The starting design was a 94-residue minibinder with four helices, modelled against a cyclic nucleotide-binding domain-containing protein from Alphaproteobacteria.

Target sequence: MESMMVAATQTTRFLPFLDPAEESAVLATAPIKSFDRGQLVLDQNVMLRAIFLIEEGSVRVERKDRDQTIPLALLDAGEFFGEMSFVDGSATSARVIADTPTRLRVIDEATINNLIKKDPSFSGRLYRSIAAILSERLRLTSMHLDCLIEGIDFYSQTRAEIEAAAAKLPGADWRSDLVAAMVDRERKG

Starting binder sequence: MKELIERVKRNKEYLEEVMEGMSEGKKKIAEYLVKKVKEKLKEIIEKVDDPGLRRLYKQALLIFLHLLAKYFGLPEEVVPAIYLYAKSLVKAEQ

All structures and binding changes here came from computational prediction, not measurement.

Binder helices 2 and 3 lay along the target's helical stretch from Leu140 to Ile162, with the binder's Leu61, Phe64 and Leu68 gathered around target Phe154 and Tyr155. Helices 3 and 4 also met the target's strands near Pro71 and Leu74, while helix 1 reached its loop residue Arg37. Each round mutated the best binder so far, called the reference.

## Round 1: Y32H, L68V

Binder Tyr32 touched target Glu161 and Ile162, and binder Leu68 rested against target Phe154, Tyr155, Thr158 and Arg159. The pair of mutations weakened the predicted interaction and was dropped.

His32 kept the tyrosine's hydrogen bond to target Glu161, but Val68 no longer reached Phe154 or Thr158. Thinner packing by either smaller side chain could explain the loss.

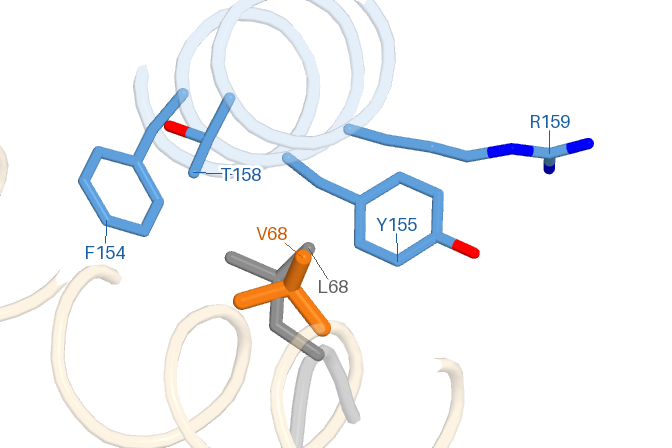
L68V beside target Phe154, Tyr155, Thr158 and Arg159, with the old side chain gray, the new one orange and target residues blue. The close-ups each come from a single predicted structure, whose polar contacts are dashed; the discussion ignores those that don't recur across predictions.

## Round 2: I45V

Ile45, in binder helix 2, had no lasting contact with the target. Compared with the reference, the variant's predicted binding was about equivalent, so it was not kept. Val45 also stayed off the interface, where losing a methyl group probably mattered little.

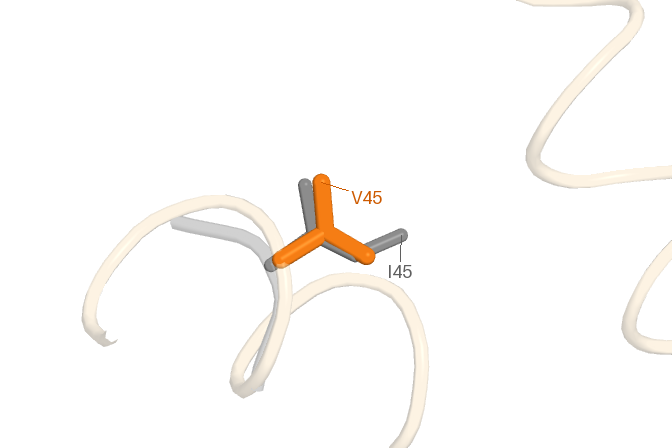
I45V, with no target residue near enough to draw.

## Round 3: Y71D

Tyr71, in binder helix 3, lay against target Arg159, Glu163 and Arg185, hydrogen bonding to Glu163 and the Arg185 backbone. In the prediction, Y71D performed like the reference and was set aside.

Asp71 formed salt bridges with both arginines and a hydrogen bond to target Tyr155. Charge pairing may have roughly repaid the loss of the ring and its contacts.

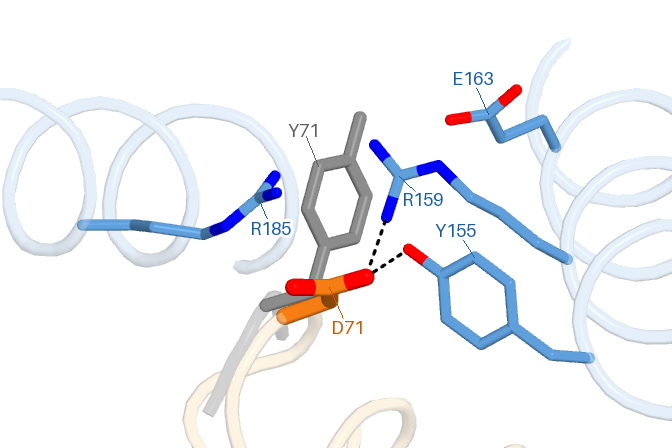
Y71D among target Tyr155, Arg159, Glu163 and Arg185.

## Round 4: Q59D, A60Y

In binder helix 3, Gln59 touched target Leu72 and Ala60 touched target Cys147. The variant was a better predicted binder and became the reference.

Asp59 shifted to target Ala73, while Tyr60 spread across target His144, Cys147 and Leu148 and hydrogen bonded to the histidine. The ring may have helped in this design by covering more surface, though neither mutation was tested alone.

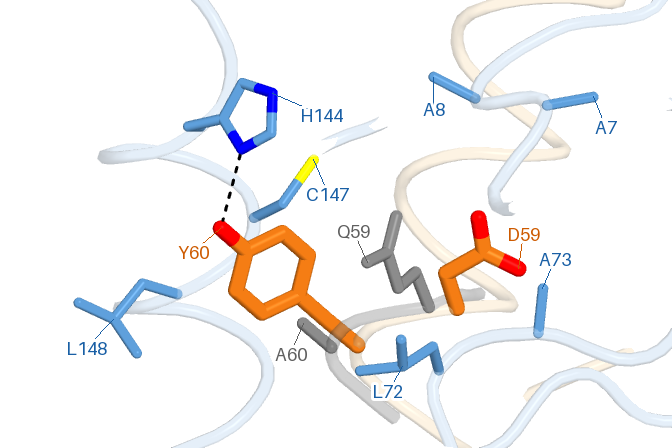
A60Y and Q59D near target Leu72, Ala73, His144, Cys147 and Leu148.

## Round 5: Y14M, D59E, L62I, F64K

Binder Tyr14 met target Arg37, Asp59 and Leu62 faced the target's strands, and Phe64 covered target Leu148, Gly151, Ile152 and Tyr155. Together the mutations weakened the modelled interaction and were discarded.

Lys64 lost target Leu148, Ile62 lost Pro71, and Glu59 only grazed the strand, although Met14 added target Thr100. Placing a charge on a nonpolar patch was a plausible cost, inseparable here from the others.

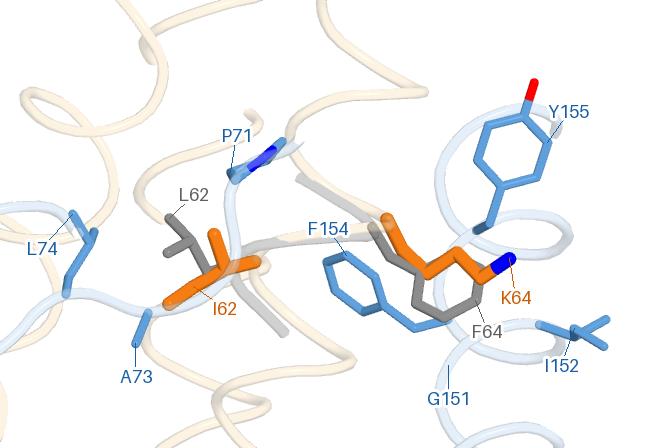
F64K and L62I near target Pro71, Ala73, Leu74, Gly151, Ile152 and Tyr155.

## Round 6: G25N, L33Q

In binder helix 2, Gly25 had no persistent target partner and Leu33 only brushed target Thr158 and Ile162. Predicted binding was judged far worse, and the reference stood.

The variant could not be placed reliably on the target, so contacts offered no explanation. A polar glutamine might have disturbed the packing that positions helix 2.

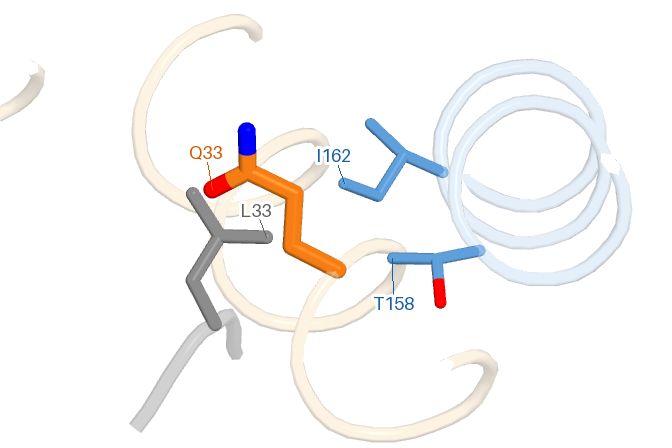
L33Q laid onto the earlier design's pose, beside target Thr158 and Ile162.

## Round 7: K36E, P51A, D59R, Y71F

Binder Lys36 formed a salt bridge with target Glu161, and Pro51 had no regular partner. Asp59 touched target Ala73, and Tyr71 hydrogen bonded to target Glu163. This binder was computed to underperform the reference and was dropped.

Glu36 now faced the like charge of target Glu161, Phe71 lacked the hydrogen-bonding hydroxyl, and Arg59 made only glancing contact. Turning attraction into repulsion at position 36 likely contributed.

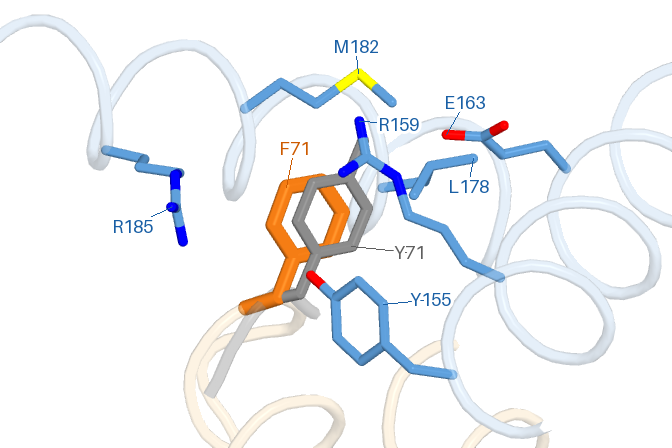
Y71F near target Tyr155, Arg159, Glu163 and Arg185.

## Round 8: L84R

Leu84, in binder helix 4, skimmed target Ser58, Asp99 and Thr100. The L84R variant was predicted to be a better binder and became the reference.

Arg84 hydrogen bonded to target Ser58 and formed salt bridges with Asp76 and Asp99. In this background, a long cationic side chain apparently used acidic partners that leucine could not.

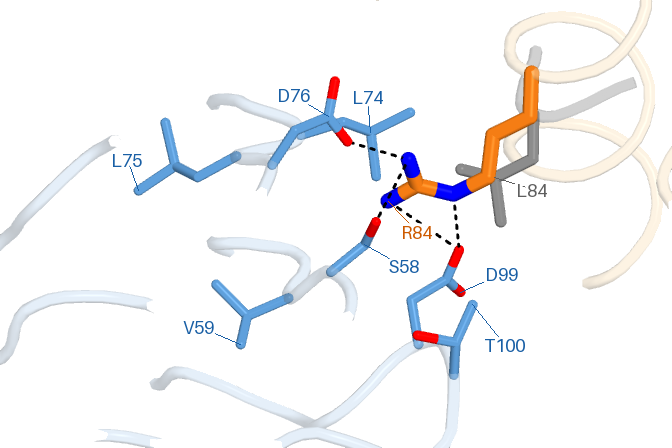
L84R among target Ser58, Leu74, Asp76, Asp99 and Thr100.

## Round 9: E17V, R55V, P80Q, Y83F

Binder Arg55 paired with target Glu79 and hydrogen bonded to the backbone of target Leu74, a residue that binder Pro80 and Tyr83 also touched. Glu17 had no stable contact by then. The combination weakened the predicted interaction and was not kept.

Val55 lost both polar links, perhaps the main cost. Gln80 moved to target Arg60, Phe83 stayed on Leu74, and Val17 remained unengaged.

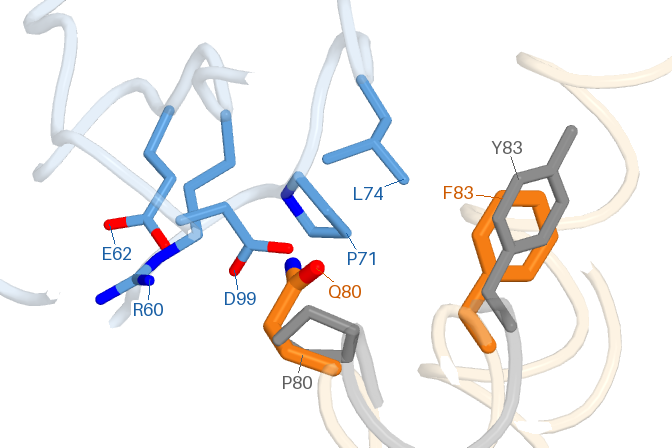
P80Q and Y83F near target Arg60, Pro71, Leu74 and Asp99.

## Round 10: P80I

Pro80, in binder helix 4, sat against target Leu74. The variant's computed binding was judged about equivalent, leaving the reference unchanged. Ile80 leaned on target Arg60 instead, while binder Arg84 picked up Leu74 and binder Leu62 released it, which suggested an even trade.

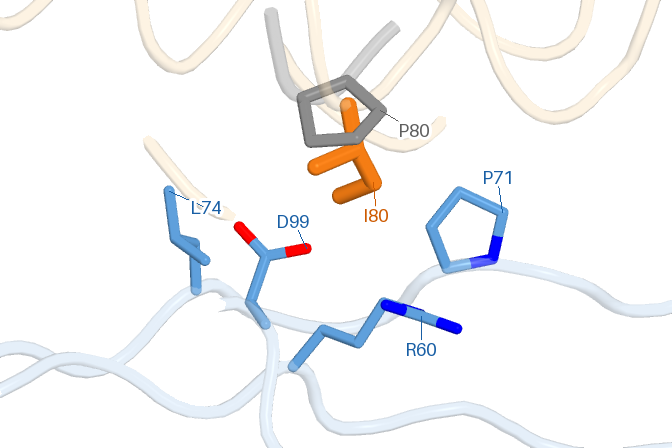
P80I beside target Arg60, Pro71, Leu74 and Asp99.

## Round 11: D50E, L62M, P80K, R84Y

Binder Asp50 sat near target Glu136, Leu62 and Pro80 shared target Leu74, and Arg84 paired with target Asp76 and Asp99. The variant underperformed the reference in predicted binding and was discarded.

None of the new side chains held a consistent contact, and binder Arg55 and His66 also lost contacts with the strands. That side of the interface seemed to have loosened as a whole.

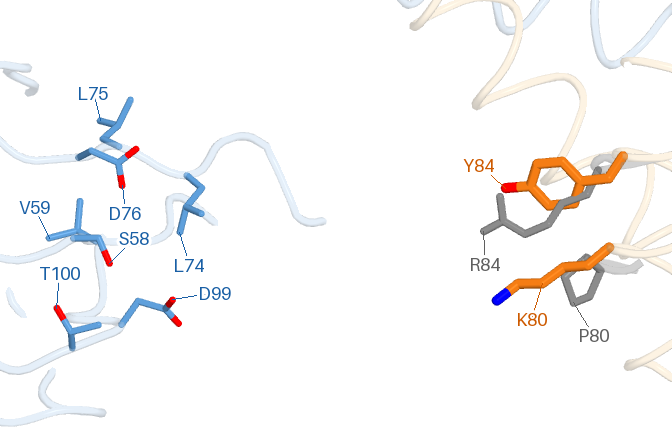
R84Y and P80K near target Ser58, Leu74, Asp76 and Asp99.

## Round 12: L67K, Y71D, V79T, A81D

Binder Leu67 touched target Tyr155, and Tyr71 engaged target Arg159, Glu163 and Arg185. Val79 and Ala81, in helix 4, had no regular partners. The variant was a better binder in the prediction and became the reference.

Asp71 again paired with target Arg159 and Arg185, and Asp81 gained a salt bridge to target Arg37. Lys67 stayed on target Tyr155, and Thr79 remained free. The new pairs may have outweighed the like charges, with Lys67 near target Arg185 and Asp81 near target Asp99. Since Y71D alone had been neutral earlier, the gain probably depended on other mutations.

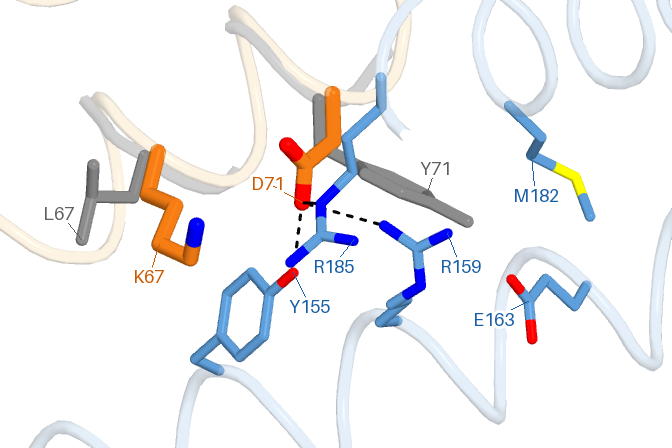
Y71D and L67K near target Tyr155, Arg159, Glu163 and Arg185.

## Round 13: S23H, L68W

Ser23, in a binder loop, hydrogen bonded to target Asp177, and Leu68 still nestled among target Phe154, Tyr155, Thr158 and Arg159. These mutations weakened the computed interaction and were dropped.

His23 lost the hydrogen bond. Trp68 gained one to the backbone of target Tyr155 but gave up Arg159. Alongside round 1, this hinted that leucine's size suited the site, although both tests carried a second mutation.

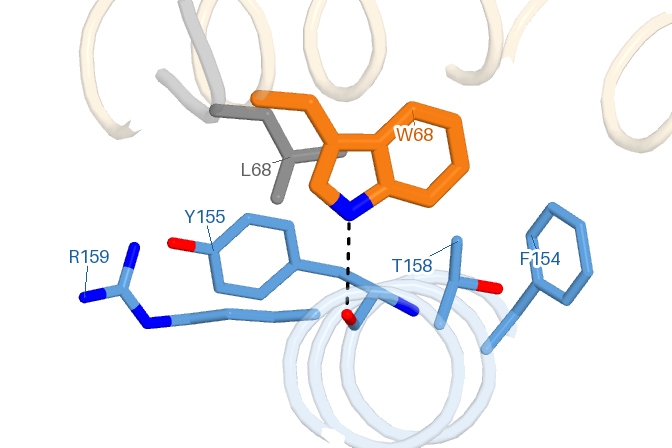
L68W against target Phe154, Tyr155, Thr158 and Arg159.

## Round 14: K26Y, K91R

Binder Lys26 grazed target Trp174 and Asp177, and Lys91 just reached target Asp76. Set against the reference, predicted binding was about equivalent, and neither mutation was kept.

Tyr26 made no lasting contact, while Arg91 formed a salt bridge with target Asp76. Losing the bridge from binder Asp50 to target Arg139 may have offset it.

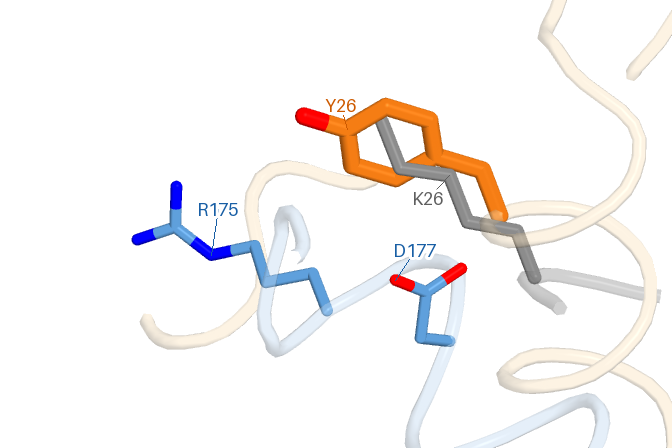
K26Y near target Arg175 and Asp177.

## Round 15: G25E, R55Y, F64R, L68A

Binder Gly25 lay lightly against target Trp174 and Asp177, Arg55 held target Leu74 and Glu79, and Phe64 and Leu68 flanked target Tyr155. This binder was predicted to underperform the reference by a wide margin and was discarded.

Ala68 retained only target Tyr155, and Arg64 lost Leu148. Tyr55 kept a hydrogen bond to target Glu79 in place of the salt bridge, and Glu25 leaned on Trp174. Stripping hydrophobic cover from the central patch was a likely cause, consistent with rounds 1 and 5.

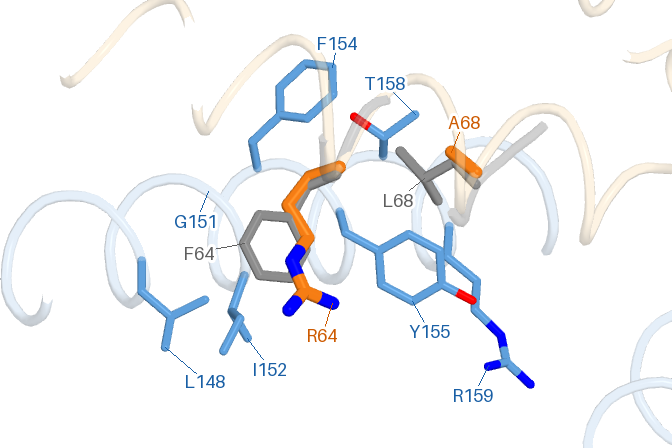
F64R and L68A near target Leu148, Ile152, Phe154, Tyr155 and Thr158.

## Round 16: D59Q, Y60A, I63L, R84L

Binder Asp59 and Ile63 skimmed the target's strands, and Tyr60 covered target His144, Cys147 and Leu148. Arg84 paired with target Asp99 but now also sat near the like-charged Arg37. The variant was predicted to bind about as well as the reference, which stayed.

Ala60 still touched target Cys147 and Leu148, Gln59 met Ala73, Leu84 met Thr100, and Leu63 remained peripheral. The contacts did not clearly explain why undoing earlier gains cost so little. Those gains may have depended on the surrounding sequence, or I63L may have compensated.

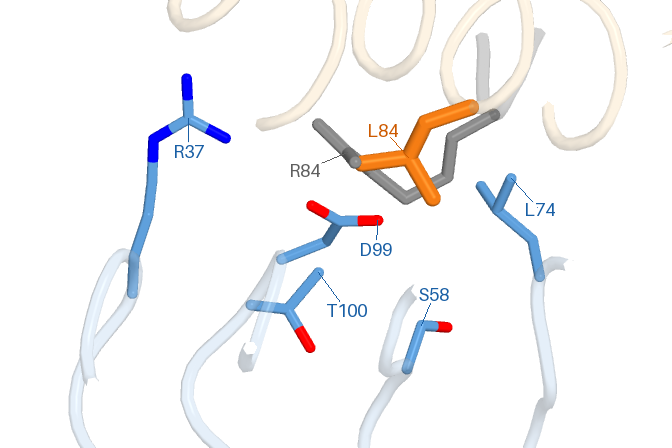
R84L near target Arg37, Ser58, Leu74, Asp99 and Thr100.

## Round 17: K40Y, F72I

Binder Lys40 paired with target Glu150 and touched Phe154, while Phe72 lay against target Arg159, Ile162 and Leu178. The mutations left the predicted interaction essentially unchanged and were not carried forward.

Tyr40 stayed on target Phe154 and hydrogen bonded to Asp153 and Gln157, whereas Ile72 retained only Leu178. The new bonds, with extra packing around target Phe154, may have balanced the losses.

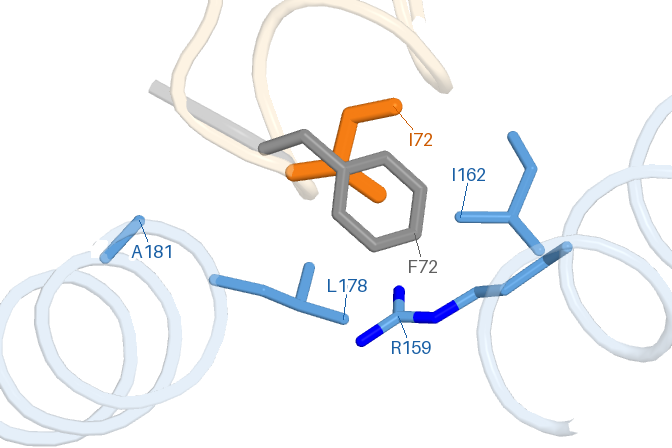
F72I beside target Arg159, Ile162, Leu178 and Ala181.

## The final design

The best design was the round 12 variant, carrying Q59D, A60Y, L67K, Y71D, V79T, A81D and L84R. Its predicted binding was far better than the starting design's, and its interface was modelled with confidence.

Final binder sequence: MKELIERVKRNKEYLEEVMEGMSEGKKKIAEYLVKKVKEKLKEIIEKVDDPGLRRLYKDYLLIFLHKLAKDFGLPEEVTPDIYRYAKSLVKAEQ

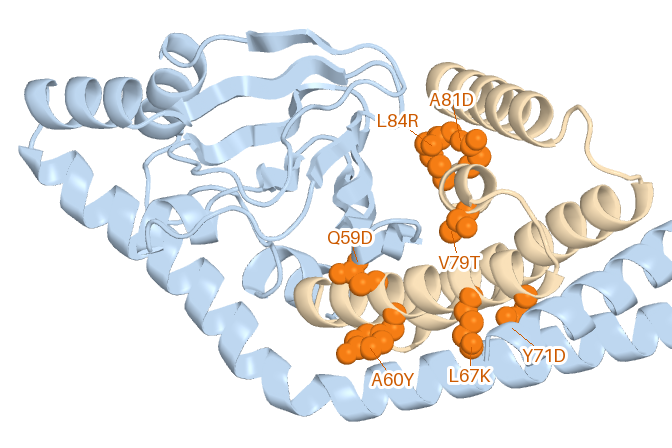
The final complex, with the target pale blue, the binder pale orange and side chains that differ from the start as orange spheres.

The predictions favored a hydrophobic face on binder helix 3, with Phe64 and the medium-sized Leu68 covering the target's patch around Ile152, Phe154 and Tyr155. Around it they favored complementary charges: binder Lys36 opposite target Glu161, Arg55 opposite Glu79, Asp71 opposite Arg159 and Arg185, and Asp81 opposite Arg37. Most of this evidence came from combined mutations. Binder Arg84, and Tyr60 together with Asp59, helped when introduced but later appeared replaceable, and positions 40, 71, 72 and 80 tolerated alternatives.

The predictions disfavored variants that put a charge at binder position 64, shrank or enlarged Leu68, placed an acid at 36, or removed Arg55 or Leu62. The G25N and L33Q pair was also one to avoid, even though those positions made little direct contact with the target.